Side-chain replacements in an antibody Fv against a gamma carbonic anhydrase family protein

The target was a gamma carbonic anhydrase family protein: MPIVRVGDKVPRIGRNVFIASTAYVIGDVVIGDNVSIWPHAVIRGDEDSIVIGDNSNIQDGAVIHTDVGFPARIGRGVTIGHRAIVHGATVEDEVIIGMGAIVLNGAVIGSGSIVGAGAVVTQGTKIPPNSIVVGVPAKVVRQATDADREYIRNNYQAYLRLARMYMDNGVNL

The starting Fv, numbered sequentially along each chain, was: VH: QVQLVQSGAEVKKPGASVKVSCKASGYDFEKYVLHWVRQAPGQGLEWMGYILPGYGVIKYNEKFKGKATMTSDTSASTAYMELSSLRSDDTAVYYCARGVGRFRQMAYWGQGTTVTVSS VL: DIVMTQSPSTLSASVGDRVTITCKASQSLYMLLAWYQQKPGKAPKLLISDADILQSGVPSRFSGSGSGTEFTLTISSLQPDDFATYFCQQRLSTPLTFGQGTKLEIK

This is the structural model for those sequences.
């Protein structure tokens, strides 16, 4: 089963959540409504807690983990791209974490931001709201435009529809 | 059986320091976060911070940075909190508490150590 | 910091009464709220974790409910042992913060 207890903590799962059969949700994890968790994603709350807000999607092969003192806090309408790693960090509302990006302990990704594919946001880095961030180490290269904000919204809305399609057709539950 | 036994009451003058101890038993001391919480007379509870013994992982409430110093001695299964430059408003009961696992809720509490600061 | 506000601050009640205590948070906690009981001269005791999970050894007359920003502790039929001060505590973010307390007194 993809939902796994650790001690007295079992994941708390909201309404209308899609969890692929090859994903794992482990321990001290709270998942909001309409969240989708895609094949081979691992969300492991065995060092500190993890919260994933409503309407967010955790894509294929992504990893969310923590260290003691560094919880993971994922806001509403967040996209965690394929094979991205969010480790002990805060991702505020309506952010895209690009595929293969890495966000390390204590970092904060401000709302409405896009972290480019493959970027590495180093420990403790505070990214302001509405930022476009790229590179290793990651740097803010510009502010998000209205088009960027619309792209963020369209992305998580597409995943809401996609997850509903899987659930309505009984695929992989 | 998990037990946290704290050092006895202390009476101190302003400007002094005090070191409160919390001796743990009944569990693997290095596997669990130990919290410190204070309660001024007639007041509510106030979280001061935590320590993960043996690994130097410490998180302070910003309010108490510079006032409190948390340490541990894993060979004695004992955590310490030192309060420096004591003032009268440092008068309180100081508790140590252990989380459930590594998680941020306090299932097991020491009996409390009363620290009184008076001239 | 997340502000926790309890109501009422003091509650007078009789043995056998149904009692409710509320806790409001300045932001959503999802389910990450605990309730503690404290008797005079004693350390707090964890009653309920994660909004509604009753701790081992706590009488079944205690229950918790709520999510997000509003939470309730209920004692279905008050017993003499229940006269105490009750605190809520959030574990969403550091600093961990407590409500100011609700003192439950004999009427």
């Amino acid at each position: 089963m993809p939902i796994v207890r650790v001690g007295d903590k079992v994941p708390r799962i909201g309404r209308n959540v899609f969890i692929a059969s090859t994903a794992y949700v482990i321990g001290d994890v709270v998942i909001g409504d309409n969240v989708s968790i895609w094949p081979h994603a691992v969300i492991r709350g065995d060092e500190d807690s993890i919260v994933i807000g409503d309407n967010s999607n955790i894509q294929d092969g992504a990893v969310i983990h923590t260290d003691v003192g560094f919880p993971a806090r994922i806001g509403r309408g967040v996209t965690i791209g394929h094979r991205a790693i969010v480790h002990g960090a805060t991702v505020e509302d309506e952010v895209i974490i690009g595929m293969g990006a890495i966000v390390l302990n204590g970092a904060v990704i401000g709302s409405g931001s896009i972290v480019g594919a493959g970027a590495v946001v180093t420990q403790g880095t505070k990214i302001p709201p509405n930022s476009i961030v790229v590179g290793v180490p990651a740097k803010v290269v510009r502010q998000a435009t209205d088009a960027d904000r619309e792209y963020i919204r369209n992305n998580y809305q597409a995943y809401l529809r996609l997850a509903r399609m899987y659930m309505d057709n009984g695929v992989n539950l | 059986q998990v037990q946290l036994v704290q050092s006895g009451a202390e009476v101190k003058k302003p400007g002094a320091s005090v070191k409160v101890s919390c001796k743990a038993s009944g569990y693997d001391f290095e596997k669990y976060v130990l919290h410190w919480v204070r309660q001024a007379p007639g007041q509510g509870l106030e979280w001061m911070g935590y320590i993960l013994p043996g690994y130097g992982v410490i998180k302070y409430n910003e309010k108490f940075k510079g006032k409190a110093t948390m340490t541990s001695d894993t060979s004695a299964s004992t955590a310490y909190m030192e309060l420096s430059s004591l003032r009268s408003d440092d008068t309180a009961v100081y508790y140590c508490a252990r989380g459930v696992g590594r998680f941020r809720q306090m299932a097991y509490w020491g009996q409390g150590t009363t620290v009184t600061v008076s001239s | 910091d997340i502000v926790m506000t309890q109501s009422p601050s003091t509650l007078s009640a009789s043995v056998g009464d149904r009692v409710t205590i509320t806790c409001k948070a300045s932001q959503s906690l999802y389910m990450l709220l605990a309730w503690y009981q404290q008797k005079p001269g004693k350390a707090p005791k964890l009653l309920i974790s994660d909004a509604d999970i009753l701790q081992s050894g706590v009488p079944s007359r205690f229950s918790g409910s709520g999510s997000g920003t509003e939470f309730t502790l209920t004692i279905s039929s008050l017993q003499p042992d229940d006269f105490a001060t009750y605190f809520c505590q959030q574990r969403l973010s550091t600093p961990l913060t407590f409500g100011q307390g609700t003192k439950l007194e004999i009427k």

All structures and binding outcomes described here were predicted by computation, and none was measured.

The first step, VH V33I + VL Y30F + VL R91D, ranked far worse than the starting design, which remained the baseline. Originally, VH Val33 had grazed target Val68, VL Tyr30 had rested against target Val51 and Gly53, and VL Arg91 had formed a salt bridge with target Asp28. The variant could not be placed reliably on the target. An aspartate facing Asp28 may have turned attraction into repulsion, although its effect could not be separated from the other replacements.

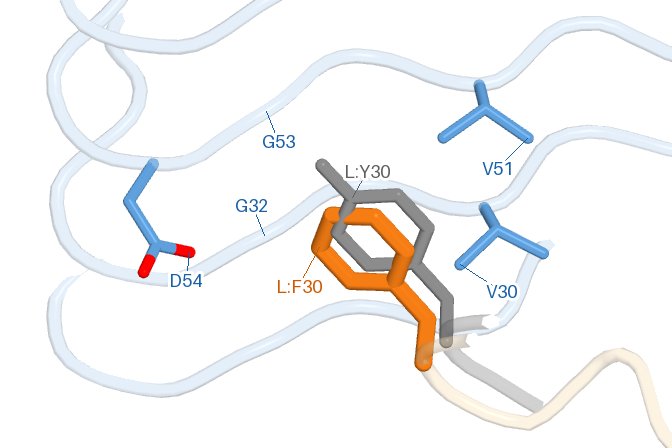
VL Y30F is shown near target Val30, Val51 and Gly53, with the old side chain in gray, the new one in orange and target residues in blue. Only one of the repeated predictions is pictured each time, with dashes for its possible hydrogen bonds; the text counts only contacts that most of the models share.

With VL M31P, predicted affinity was higher. Met31 in CDR-L1 had made only marginal contact with target Arg12, whereas proline lay against both Arg12 and Val30 of the target. Its compact, nonpolar ring probably suited this patch, and its restricted backbone may have steadied the loop. This design became the baseline.

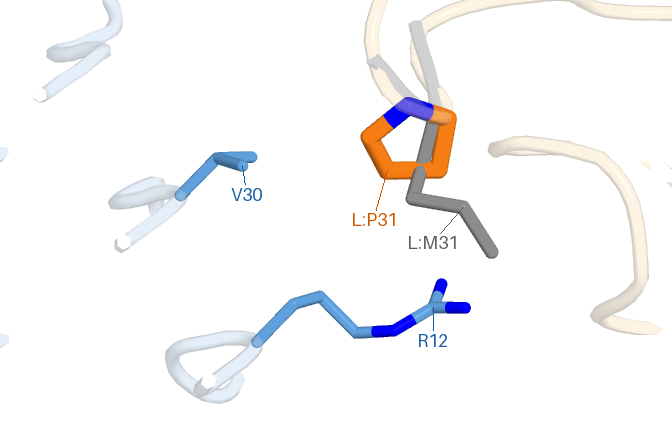
VL M31P is shown with target Arg12 and Val30.

Computed binding went down with VH R102M, and the replacement was dropped. Arg102 in CDR-H3 had leaned on target Glu47 and Val68 while forming a salt bridge with the glutamate. Methionine kept only the Val68 contact. A long nonpolar chain therefore appeared sufficient for the valine, but engaging Glu47 seemed to need a positive charge.

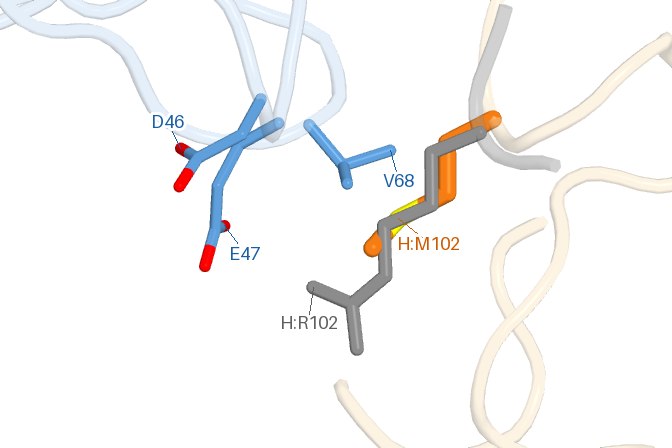
VH R102M is shown with target Asp46, Glu47 and Val68.

The variant VH F103M + VL I53L + VL R91K was expected to be a much weaker binder and was not kept. In the baseline, VH Phe103 lay against target Lys9 and Asp28, VL Ile53 brushed target Arg12, and VL Arg91 paired with Asp28. No dependable model of the new contacts emerged. Preserving charge and broad hydrophobic character was not enough, perhaps because the shape of the aromatic ring or of the guanidinium group mattered.

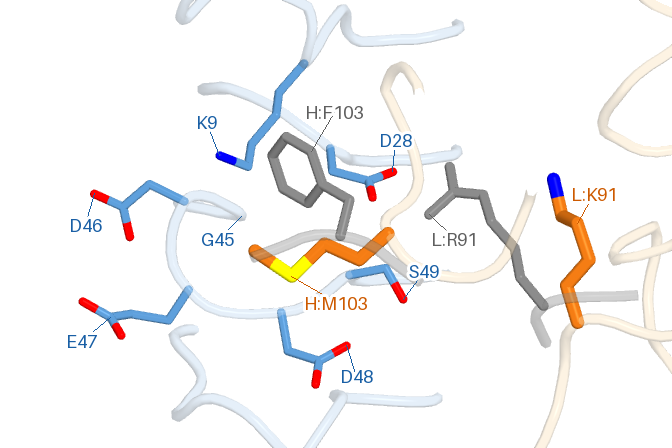
VH F103M and VL R91K are shown with target residues including Lys9, Asp28 and Asp46.

The next step, VH V33Y + VL D50N + VL L92K, gave far lower predicted affinity, so the baseline stood. VL Asp50 had formed a salt bridge with target Lys9 and a backbone hydrogen bond to target Arg12, though it also sat near the like charge of target Asp28. VH Val33 had lightly touched target Val68, and the backbone of VL Leu92 had hydrogen-bonded to target Arg73. The variant's binding geometry was uncertain. Loss of the charge facing Lys9, a new lysine near Arg73 and crowding by tyrosine were all possible causes.

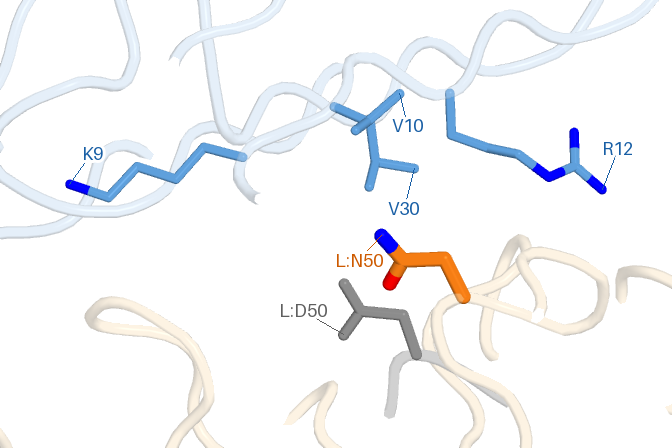
VL D50N is shown with target Lys9, Val10, Arg12 and Val30.

For VH F103P + VL D50Y + VL R91M, computed binding went down sharply, and the set was discarded. All three original side chains had engaged target Lys9 or Asp28, VH Phe103 through close contact and VL Asp50 and Arg91 through salt bridges. Removing the aromatic ring and both charges plausibly dismantled this cluster, but the predicted complex was too uncertain to show how.

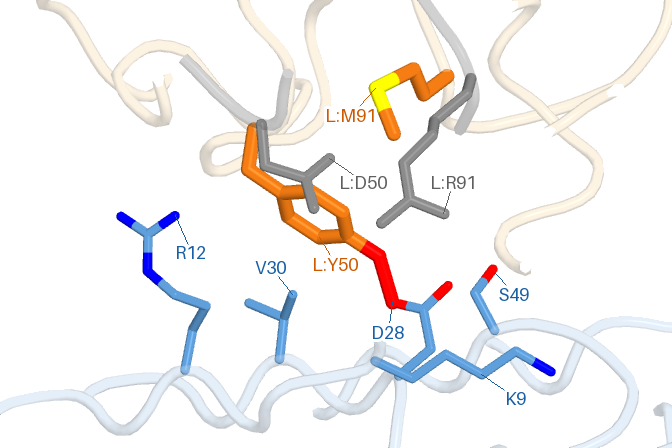
VL D50Y and VL R91M are shown with target residues including Lys9, Arg12 and Asp28.

On its own, VL L92Q ranked far worse and was not carried forward. Glutamine retained the backbone hydrogen bond that leucine had made to target Arg73. Elsewhere, VL Pro31 lost its contact with target Val30, while VH Arg104 and VL Tyr30 gained hydrogen bonds to the target backbone at Gly69 and Asp54, respectively. These shifts did not readily explain so large a decline, though the result suggested that this CDR-L3 position preferred a hydrophobic side chain.

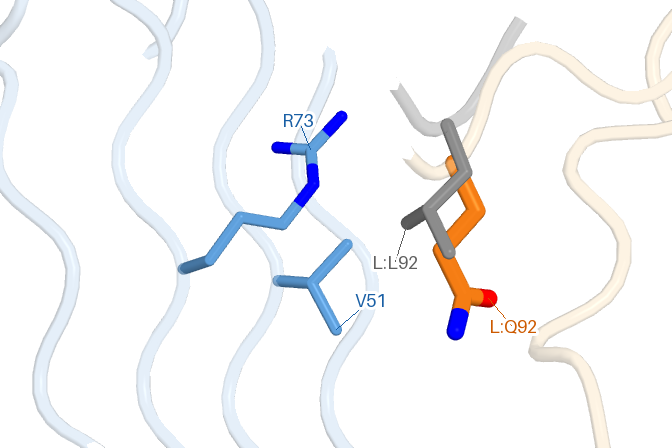
VL L92Q is shown with target Val51 and Arg73.

Predicted affinity for VH V57W + VH F103Q + VL D52E was much lower, leaving the baseline unchanged. VH Val57 had skimmed target Val68, VH Phe103 had contacted target Lys9 and Asp28, and VL Asp52 had formed a salt bridge with target Arg12. The variant had no trustworthy bound arrangement. Losing the ring at position 103 could have contributed, as could the bulk of tryptophan or the longer reach of glutamate.

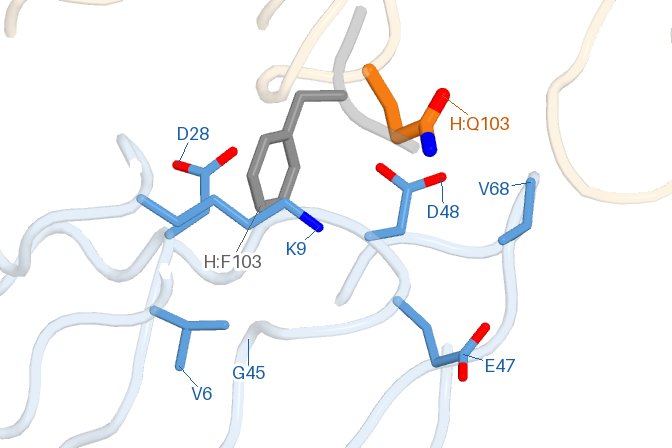
VH F103Q is shown with target residues including Val6, Lys9 and Asp28.

VL D52Y was expected to give a weaker binder and was set aside. The salt bridge from Asp52 in CDR-L2 to target Arg12 gave way to a tyrosine resting against the same arginine. Because contact persisted while the charge pair disappeared, a negative charge appeared more useful here than aromatic surface.

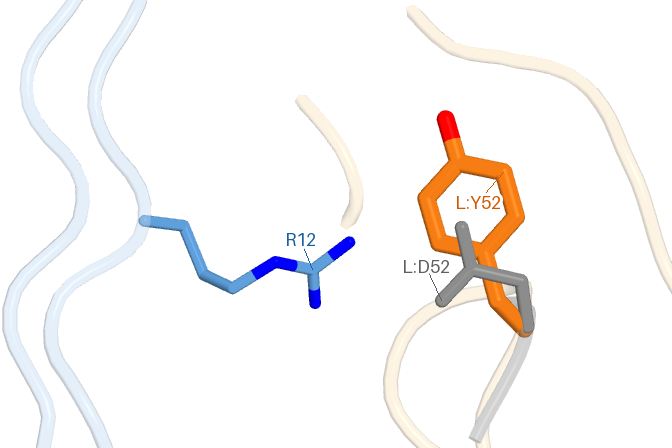
VL D52Y is shown with target Arg12.

With VH R102K + VL L32F + VL L92F, computed binding went up. VH Lys102 preserved the arginine's contacts with target Glu47 and Val68, including the salt bridge. VL Leu32 had contacted target Val30, and phenylalanine extended that contact to target Ser49 and Val51. VL Phe92 kept the backbone hydrogen bond to target Arg73 and also lay against that residue. Meanwhile, VL Tyr30 left target Val30, Val51 and Gly53 and formed a hydrogen bond with target Arg12. The larger rings may have covered the surface more fully, although no replacement could be credited alone. All three joined VL Pro31 in the new baseline.

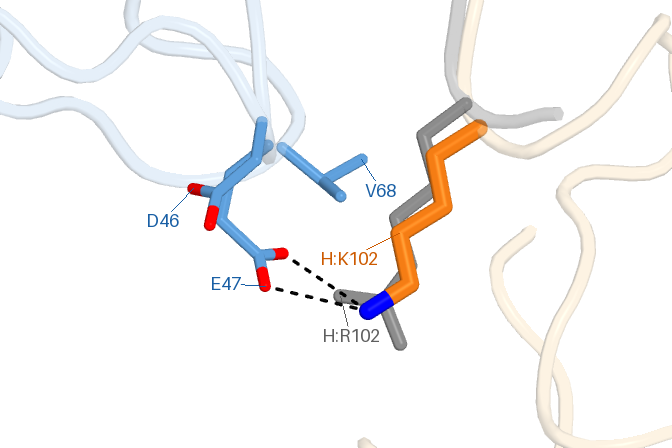
VH R102K is shown with target Asp46, Glu47 and Val68.

Against this baseline, VH L52Y + VH A107K + VL L96R ranked far worse and was rejected. Tyrosine at VH 52 contacted target Val68 as leucine had, and neither VH 107 nor VL 96 touched the target consistently before or after. However, VH Arg104 lost contact with target Pro71, and VH Gln105 lost its hydrogen bond to target Lys9. The added charges or bulk may have disturbed CDR-H3 indirectly.

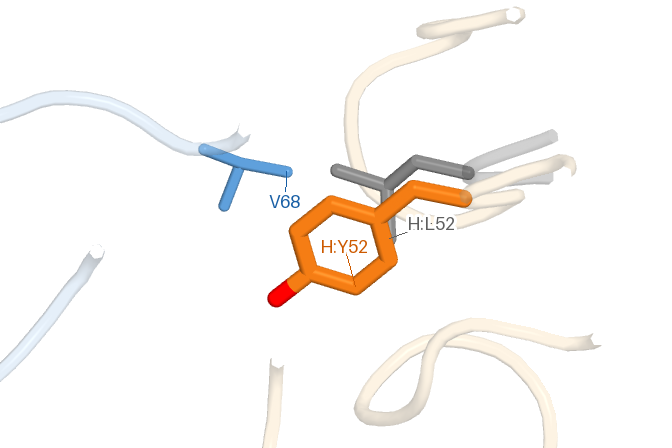
VH L52Y is shown with target Val68.

VH V100I left predicted affinity about the same, and valine was retained. Both side chains made only glancing contact with target Asp8, so the extra carbon in CDR-H3 apparently found little to engage.

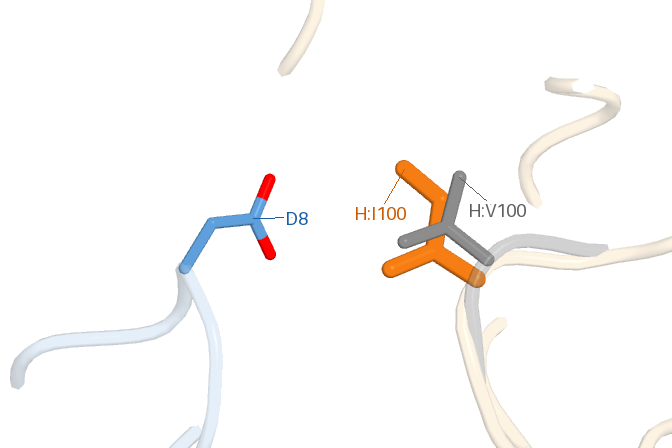
VH V100I is shown with target Asp8.

The step VH E30T + VH V57L + VH F103N lowered predicted affinity and was not adopted. VH position 30 had no lasting target contact in either form, and VH Leu57 met target Val68 more fully than valine had. VH Asn103 kept the phenylalanine's contact with target Lys9 but lost that with Asp28, and VH Arg104 no longer rested on target Pro71. The smaller, polar residue at 103 was a plausible cause, though it was not tested alone.

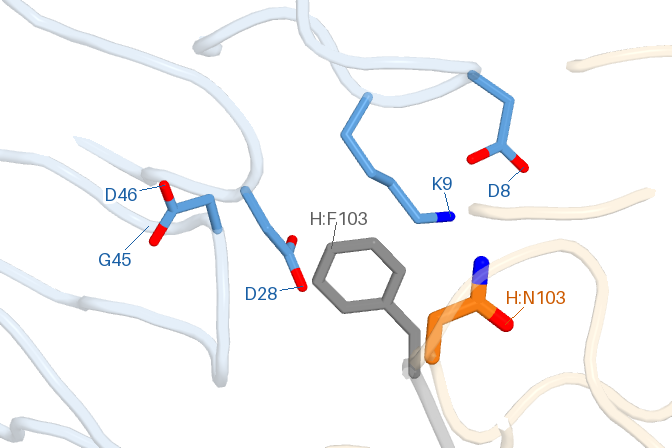
VH F103N is shown with target residues including Asp8, Lys9 and Asp28.

After VH R104I, computed binding was essentially unchanged, and the baseline kept its arginine. Arg104 had formed a salt bridge with target Asp48 and contacted target Pro71, whereas isoleucine made no persistent contact. Neighboring VH Phe103 gained a contact with target Val6. Either that gain compensated, or the salt bridge had contributed little, as can happen when charges are well solvated.

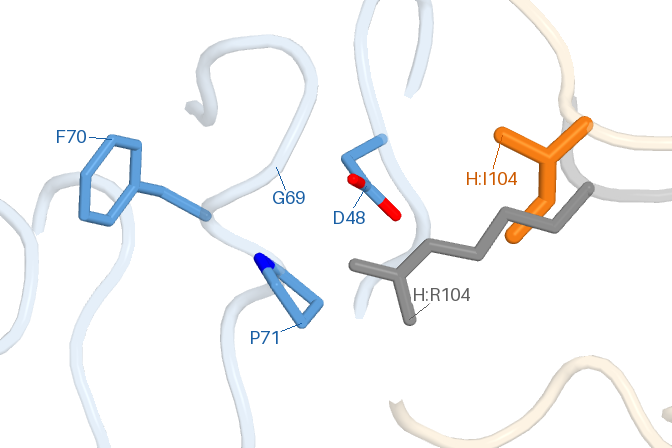
VH R104I is shown with target Asp48, Gly69, Phe70 and Pro71.

The best design carried VH R102K + VL M31P + VL L32F + VL L92F. It ranked far better than the start, and its interface was predicted with confidence. Its sequence was: VH: QVQLVQSGAEVKKPGASVKVSCKASGYDFEKYVLHWVRQAPGQGLEWMGYILPGYGVIKYNEKFKGKATMTSDTSASTAYMELSSLRSDDTAVYYCARGVGKFRQMAYWGQGTTVTVSS VL: DIVMTQSPSTLSASVGDRVTITCKASQSLYPFLAWYQQKPGKAPKLLISDADILQSGVPSRFSGSGSGTEFTLTISSLQPDDFATYFCQQRFSTPLTFGQGTKLEIK

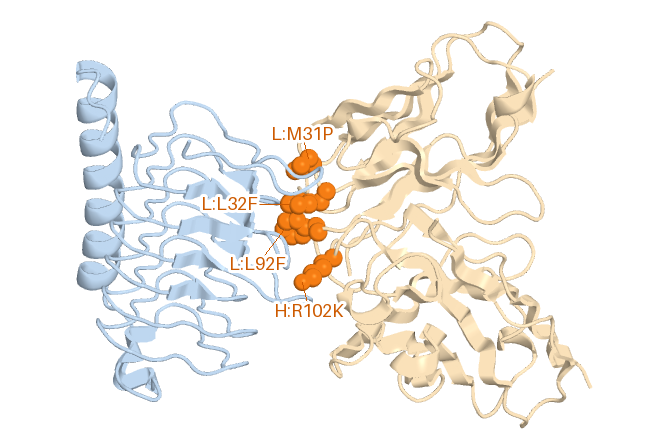
The whole final complex is shown with the target in pale blue, the binder in pale orange and side chains that differ from the start as orange spheres.

Overall, the predictions favored complementary charges at particular sites. Single replacements supported a positive side chain at VH 102 for target Glu47 and aspartate at VL 52 for target Arg12. Around target Lys9 and Asp28, the best design retained aromatic VH Phe103, hydrogen-bonding VH Gln105, acidic VL Asp50 and basic VL Arg91. Every step that altered Phe103, Asp50 or Arg91 ranked worse, though always alongside other replacements. VH Tyr50 and Leu52 supplied a hydrogen bond and nonpolar contact to target Gly69 and Val68, respectively.

The predictions also favored proline at VL 31 against target Arg12 and Val30 and, as part of a combined step, phenylalanines at VL 32 and 92 facing target Val30, Val51 and Arg73. VH 100 and 104 tolerated isoleucine without benefit. They argued against removing the charge at VH 102 or VL 52, placing glutamine at VL 92 and, less certainly, adding positive charges at VH 107 and VL 96.